# Designing a minibinder against Regulator of ribonuclease activity B

This site on Regulator of ribonuclease activity B mixes acidic side chains with aromatic and aliphatic ones, spread over a helix, several strands and their loops. A binder has to cover the nonpolar surface while compensating the polar groups it takes away from water. All structures and binding outcomes here are computed predictions, untested by experiment.

Target sequence: MKDQILLAQQDTQTIIEELLDDGSDPHALYLIEHHISSENFDNLEKVAVEAYKLGYEATDPDEDVDDAGNVVIGFDIVSEVPLDAELINAQIAQIITLTEQFGVNYDGWGTYYEDGSDELYDENQETETIH

Starting binder, 88 residues: SREEREFEEYLEELSDEQLERLLRRLIRALRRYLETGIPVLPIPPRGRRYEPDREYIYAPPPGRRPPSIEEFIAQIRMVLAEIRRRRQ

Predicted complex (target, then binder):
């Protein structure tokens, strides 16, 4: 087994610590989105089917462009979980295992969060110009 | 480049408030990269619908080349240029 899973897991704890330090609620649930893509839609569907069996959902597909500039189909494998590094790392291992099994790309993960630092930005503070 | 054109087109679709928020998010992402060495992005992968009123954090996959400091600066410059264009 390759170290792709370990490499994908290496930054999760630091990322979560940053999110919590920025004011994210540690007791909330976050929609964790694992991004996948392939030129072969059938293989993506196979990943989605197996992910559903594991309790995930899949978003609607759309067009994407891979690192080589090829047009691919992409969607997300998603779930709502707390910001917990061990849990998210377990998801990373599950999803990468599926993407390797069916020969699709794992494009990383992401989530929306609330940032308590919006105090530095005031939408009513319209400066005269920005030059 | 293709990526620069796509980013520029994306910027044209944003409201003034969204564009200024994106600028702050890019500056914050650059600061985090400098402090932690982890180049996380405030924008999901290309082609994904982005909700500009919400913060996003994106962890790229292993083997993907992270954005360079120069690429972060280029994006910041493009956002600033669009802001200036709208205010002229």
């Amino acid at each position: 087994m390759k170290d792709q899973i370990l490499l994908a897991q290496q930054d999760t704890q630091t990322i979560i610590e940053e999110l919590l330090d920025d004011g994210s609620d540690p007791h909330a649930l976050y929609l964790i989105e694992h991004h996948i893509s392939s030129e072969n839609f059938d293989n993506l569907e196979k990943v989605a089917v197996e992910a559903y069996k594991l309790g995930y959902e899949a978003t609607d597909p759309d067009e994407d462009v891979d690192d080589a500039g090829n047009v691919v189909i992409g969607f997300d494998i998603v779930s709502e979980v707390p910001l917990d590094a061990e849990l998210i790392n377990a998801q990373i291992a599950q999803i990468i295992t599926l993407t390797e099994q069916f020969g699709v790309n794992y494009d990383g993960w992401g989530t929306y969060y609330e940032d308590g630092s919006d105090e530095l930005y005031d939408e009513n503070q319209e400066t005269e110009t920005i030059h | 480049s293709r990526e620069e054109r796509e980013f520029e087109e994306y910027l044209e679709e944003l409201s003034d408030e969204q564009l200024e928020r994106l600028l702050r998010r890019l500056i914050r992402a650059l600061r985090r990269y400098l402090e932690t060495g982890i180049p996380v992005l405030p924008i999901p992968p290309r082609g994904r619908r982005y909700e500009p009123d919400r913060e996003y954090i994106y962890a790229p996959p292993p083997g993907r080349r992270p954005p360079s400091i120069e690429e972060f600066i280029a994006q910041i410059r493009m956002v600033l240029a669009e802001i200036r264009r709208r205010r002229q």

Each variant is made from the running best, initially the starting binder, and its changes carry forward only where stated. Changed residues belong to the binder, and the partners they contact belong to the target.

## The loops and strand edge

R46E reverses the charge of a loop residue that only grazes target D64 and V65. Predicted binding is about the same. E46 finds no lasting partner, suggesting that this position contributes little in the starting pose.

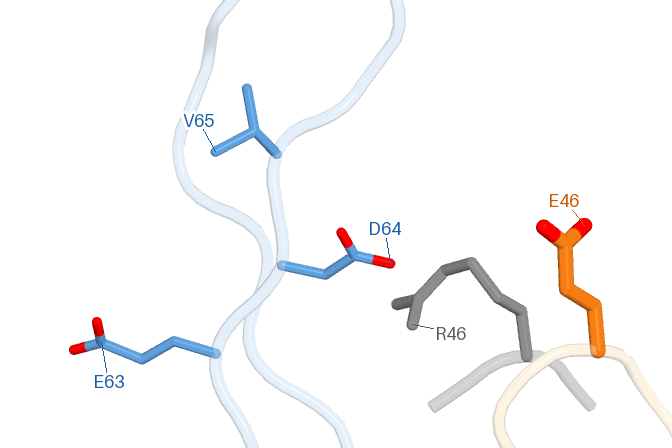
R46E near target E63, D64 and V65, with the old side chain gray, the new one orange and target residues blue. The close-ups each come from a single predicted structure, whose polar contacts are dashed; the description keeps to bonds found in a majority of the models.

R24K/A59S alters a helix 2 arginine with no stable contact and a strand alanine that packs against target W109 and shares a backbone hydrogen bond with it. The modelled interface holds level, although the pose shifts. K24 stays free and S59 keeps both interactions, as expected for a small residue bonding through its main chain.

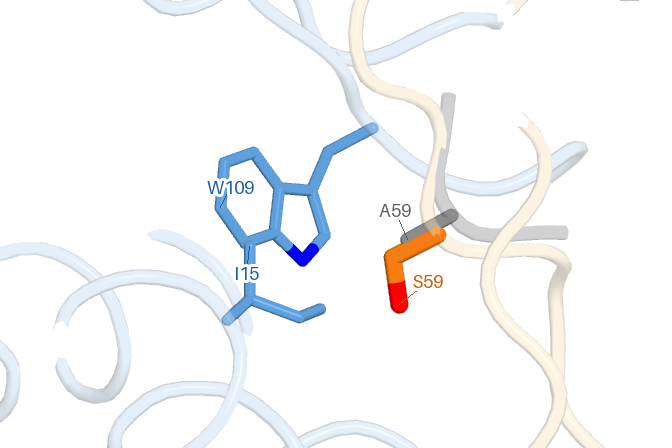
A59S beside target I15 and W109.

P39S/P61Y replaces two loop prolines: P39 has no regular partner, while P61 rests on target Y106, D107 and G108. The predicted gain is large, and this becomes the running best. S39 remains unengaged. Y61 packs against Q4, A8, Y106 and D107 and forms a backbone hydrogen bond with D107. The pose also shifts, with binder R24 and R25 replacing R32 as salt-bridge partners of target D22. Proline lacks an amide hydrogen, so replacing it at 61 plausibly extends the strand pairing, though neither change is tested alone.

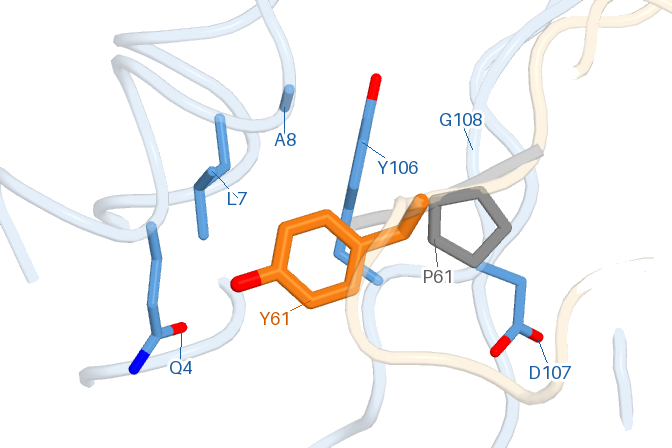
P61Y among target Q4, A8, Y106 and D107.

I38S puts a small polar residue in place of a loop isoleucine lying against target T14. It is predicted to strengthen binding and is carried forward. S38 only brushes D11 and T14, and binder A59 moves its packing from target I15 to D11. These contacts do not readily explain the gain.

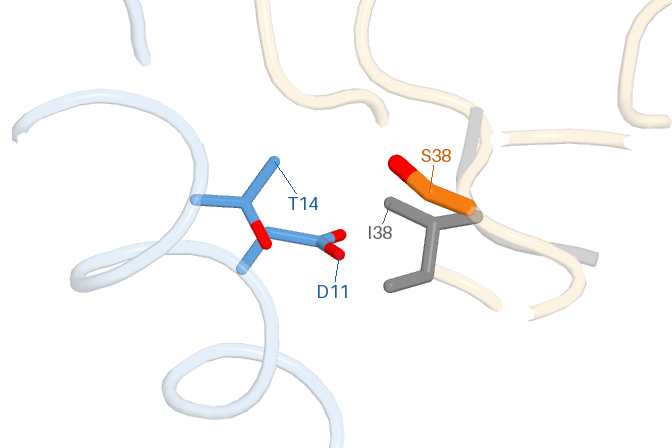
I38S beside target D11 and T14.

E55Q neutralizes a loop residue that packs against target Y113 and pairs with its backbone. The modelled interaction is essentially unchanged. Q55 keeps the hydrogen bond without the packing, while binder R21 gains a salt bridge to target D115 and binder R24 loses its bridge to D22. These shifts may cancel.

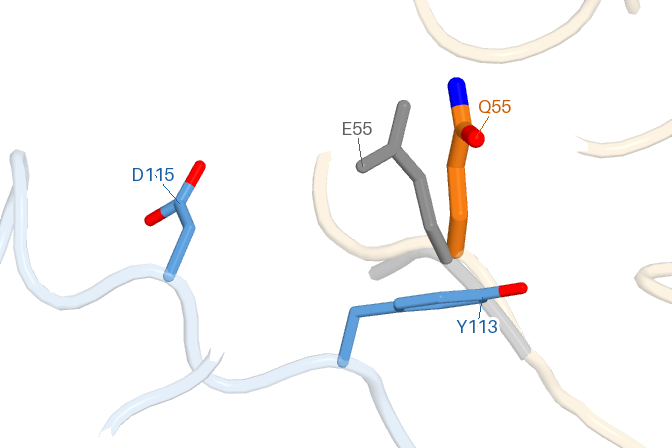
E55Q near target Y113 and D115.

## Helix 2 and the long loop

R32F/P45S changes a helix 2 arginine that touches target T14 and forms a salt bridge with E18, along with a loop proline resting on H35. The modelled interface deteriorates sharply. F32 packs against T14, I15 and E18 but cannot pair with the acid's charge, and S45 hardly reaches H35. Either loss could be responsible.

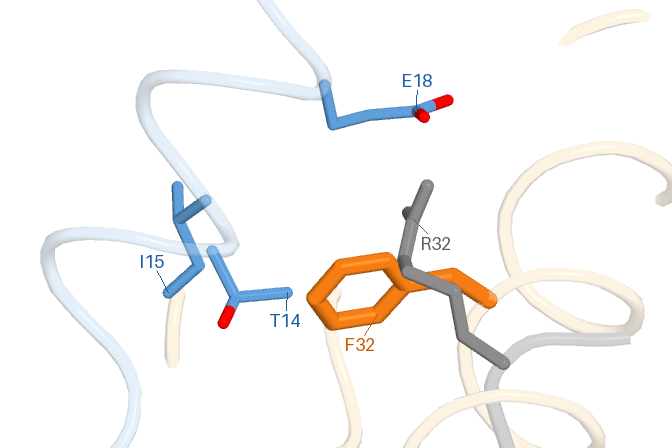
R32F against target T14, I15 and E18.

In R24L/R49K, both old residues form salt bridges, R24 from helix 2 to target D22 and R49 from the loop to D62. Predicted binding holds steady. Neither replacement keeps a stable contact, so these bridges appear dispensable, perhaps helped by a new one between binder R32 and target D21.

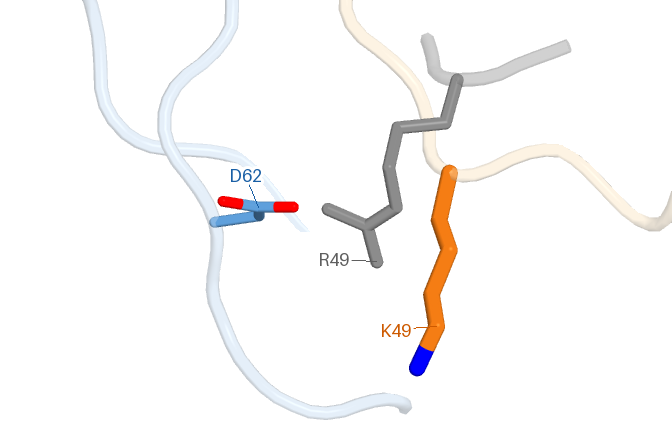
R49K near target D62.

## The central strand

Y58I/A59Y changes adjacent strand residues. Y58 lies against target H35, G108 and W109 and hydrogen-bonds to the D107 backbone, while A59 touches D11 and pairs with the W109 backbone. The variant is predicted to bind far worse. I58 retains only H35, whereas Y59 keeps the pairing and packs against I15 and W109. Losing the tyrosine at 58 is a plausible cause, but added bulk at 59 may contribute.

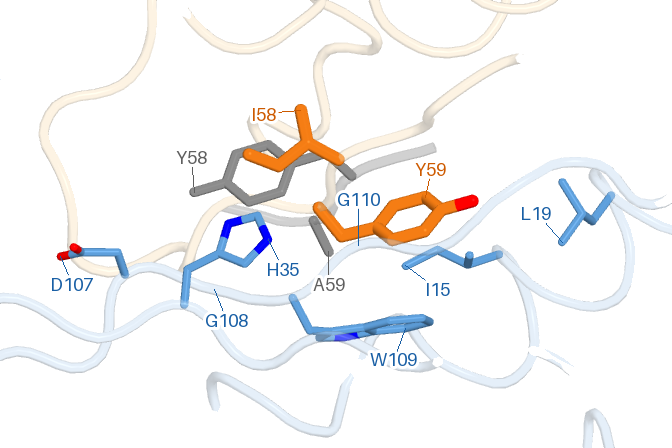
Y58I/A59Y among target I15, H35, D107 and W109.

Y58R/A59P changes the same pair, again starting from their contacts with target D11, H35 and D107 to W109. A large predicted loss follows. R58 bonds to the D107 backbone but lacks the ring's packing. P59 touches I15 and W109 without the backbone bond, and binder Y61 loses its own bond to D107. Proline probably interrupts the strand pairing, an effect that cannot be separated here from the loss of Y58.

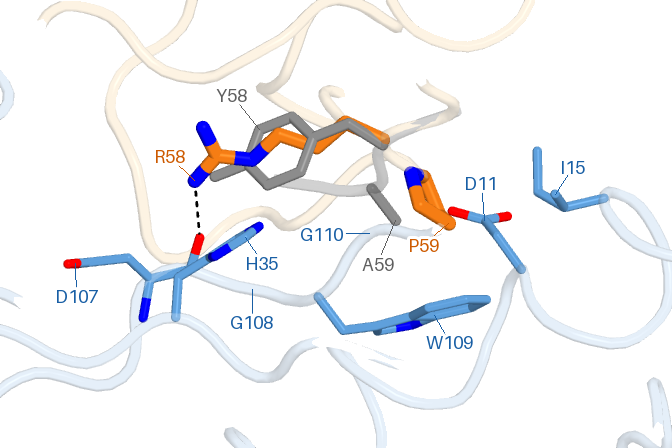
Y58R/A59P among target I15, H35, D107 and W109.

Y56D replaces a strand tyrosine that hydrogen-bonds to target E33 and H35 and packs against both, as well as G110, T111 and Y112. The modelled interaction gets much weaker, and the binder can no longer be placed reliably. New contacts are therefore unknown. The change likely removes an aromatic anchor while bringing a negative charge toward E33.

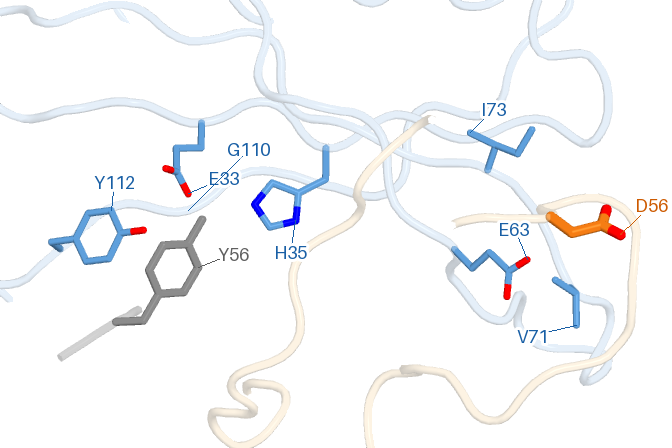
Y56D laid onto the earlier design's pose, near target E33, H35, G110 and Y112.

E51M/A59Q alters a loop glutamate that skims target Y112 and the alanine contacting D11 and W109. There is no clear predicted gain or loss. M51 packs against Y112 and bonds to it through its own backbone, while Q59 preserves the W109 pairing. Position 59 seems able to accept a longer, flexible side chain.

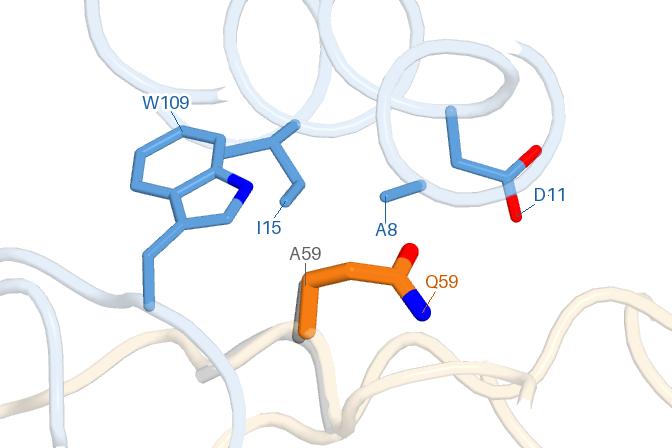
A59Q among target A8, D11, I15 and W109.

## The face along the target helix

V40R/G63R introduces arginines at two loop sites, where V40 sits against target D11, T14 and I15 and G63 lightly touches D67. This is predicted to weaken binding greatly. R40 contacts Q10 and forms a salt bridge with D11, while R63 bonds to Q4 and pairs with E100. The new charge pairs apparently fail to repay the packing lost at binder positions 40, 25 and 32, even on this acidic target.

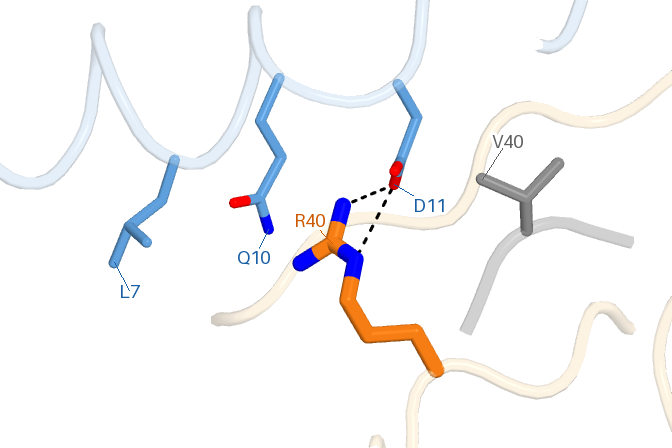
V40R near target L7, Q10 and D11, with the old binder laid onto the new pose.

R25K/R28Y changes two helix 2 arginines. R25 forms a salt bridge with target D22 and packs against it and Y113, while R28 pairs with E18 and D22. The modelled interaction gets weaker. K25 reproduces the old contacts but Y28 holds none, making the loss of R28's salt bridges the likelier cause.

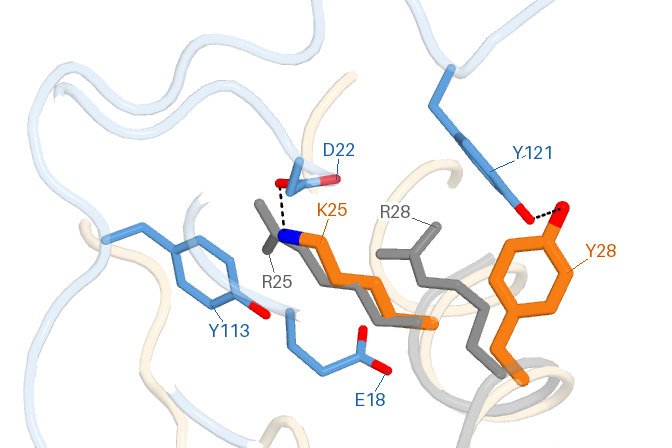
R25K/R28Y near target E18, D22 and Y113.

## Contacts flanking the strand

D53E/E55Q combines a change at a loop aspartate that has no settled partner with neutralization of E55, which contacts target Y113. The variant is predicted to bind about as well as the running best. E53 stays free and Q55 retains the backbone bond, consistent with the result for E55Q alone.

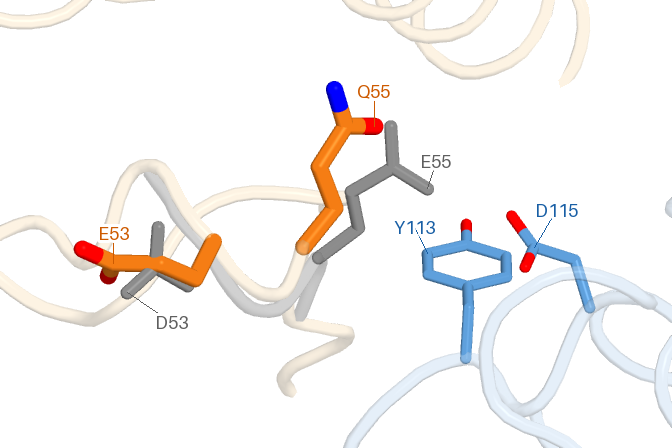
D53E/E55Q with target Y113 and D115.

R48Y replaces a loop arginine that forms salt bridges with target E33 and D76, hydrogen-bonds to H35 and Y112, and leans on H35. The modelled interface is comparable. Y48 keeps the H35 packing and hydrogen-bonds to E33 and Y112, suggesting that a polar aromatic can stand in for the positive charge here.

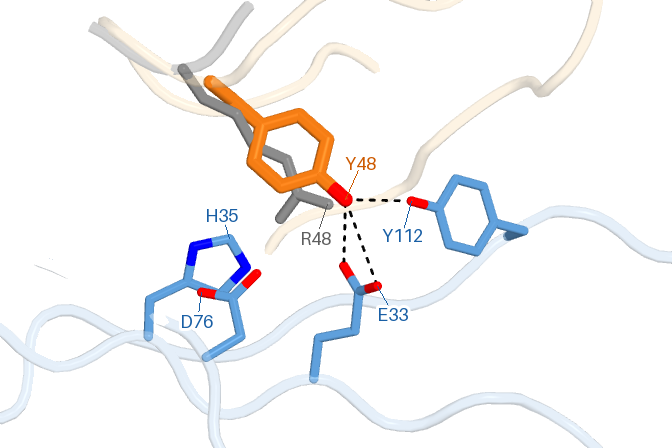
R48Y among target E33, H35, D76 and Y112.

G47P/Y61W changes a loop glycine at the fringe of target E63 and D64, and the tyrosine that contacts Q4, A8 and Y106 and pairs with the D107 backbone. The predicted loss is large. P47 has no persistent contact. W61 keeps the packing and reaches I96, but the D107 backbone bond disappears. The larger ring may pull the main chain out of position, or proline may distort the loop at 47.

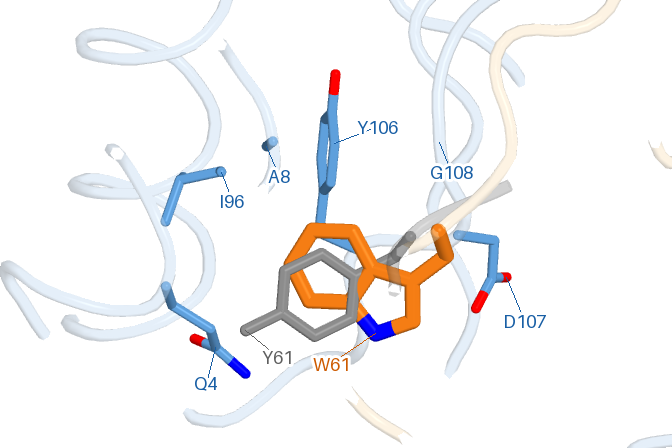
Y61W among target Q4, A8, I96, Y106 and D107.

R24Q/R25A replaces helix 2 arginines that both pair with target D22, with R25 also lying against D22 and Y113. The modelled interaction becomes far weaker. Neither new residue engages the target steadily, and binder Y56 loses packing against E33 and H35. Because earlier variants tolerate replacing R24, the loss of R25 is the more likely cause, although removing both charges together may matter.

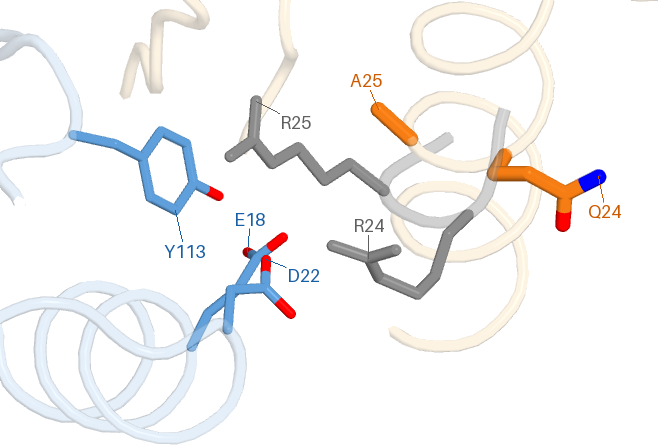
R24Q/R25A near target E18, D22 and Y113.

E55Q/Y61G alters residues on either side of the strand. E55 contacts target Y113, and Y61 packs against Q4, A8, Y106 and D107 while pairing with the D107 backbone. The modelled interface improves, and both changes enter the running best. Q55 and G61 keep their backbone bonds but shed their packing. Elsewhere, binder R25, P42 and E51 gain contacts with target D115, Y113 and Y112, respectively.

E55Q alone makes little difference, which points to Y61G or the combination. Tyrosine and glycine at 61 both make the D107 backbone bond, whereas proline and tryptophan do not, so that bond seems to matter more than a ring.

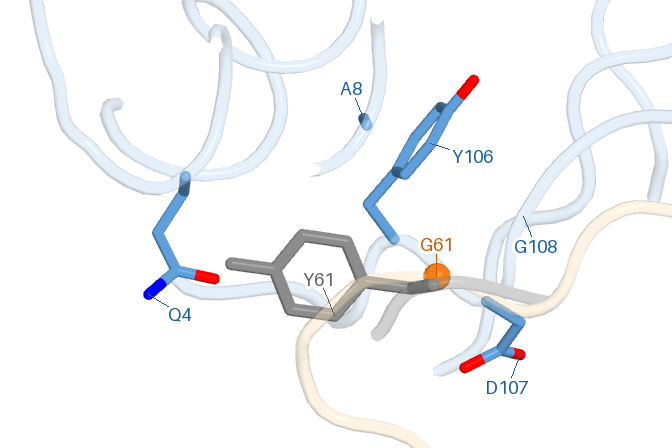
Y61G among target Q4, A8, Y106 and D107.

P42I/R48E changes a loop proline resting on target Y113 and the arginine that now packs against H35 and pairs with D76. This variant is predicted to bind worse. I42 keeps the Y113 contact, while E48 loses the arginine's partners and sits close to target D60. The lost contacts and repulsion between the acids probably explain the result, though R48E is not tested alone.

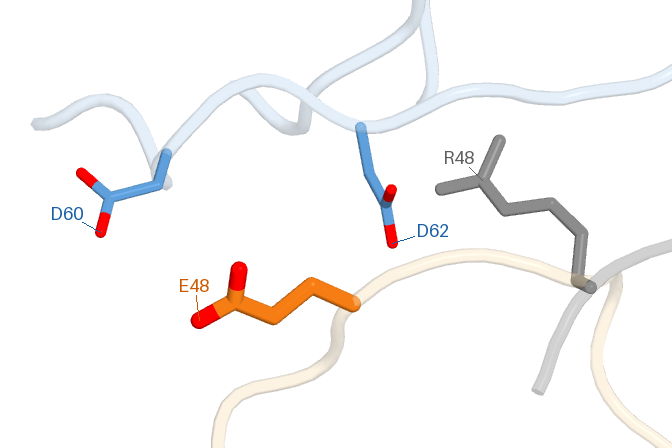
R48E near target D60 and D62, with the old binder laid onto the new pose.

## The whole interface

The best design overall carries I38S/P39S/E55Q/P61G. It is predicted to bind far better than the starting binder, and its interface is modelled with confidence.

Final sequence: SREEREFEEYLEELSDEQLERLLRRLIRALRRYLETGSSVLPIPPRGRRYEPDRQYIYAPGPGRRPPSIEEFIAQIRMVLAEIRRRRQ

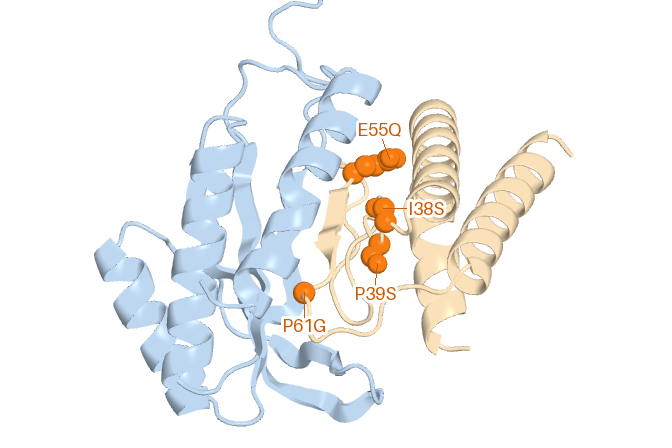
The final complex, with the target pale blue, the binder pale orange and side chains that differ from the start shown as orange spheres.

The predictions favor a binder that pairs along the target's strand, with backbone hydrogen bonds from binder positions 55, 57, 59 and 61 to target Y113, T111, W109 and D107, respectively. Position 55 accepts glutamate or glutamine, 59 accepts alanine, serine or glutamine, and glycine suffices at 61. Tyrosines at 56 and 58 supply packing and hydrogen bonds around target H35, with the clearest evidence for Y56. Binder V40 and I57 place aliphatic side chains against the target helix around I15, although I57 is never varied.

Around this core, the models favor positive side chains at binder 25, 28 and 32, facing target E18 and D22, and a hydrogen-bond donor such as arginine or tyrosine at 48. Much of this evidence comes from paired changes, so individual contributions remain inferred. The predictions argue against acids at 48 or 56, proline at 59 or 61, bulk that costs a backbone bond, stripping the charges that face the acidic helix, and trading the nonpolar packing at 40 for an extra salt bridge.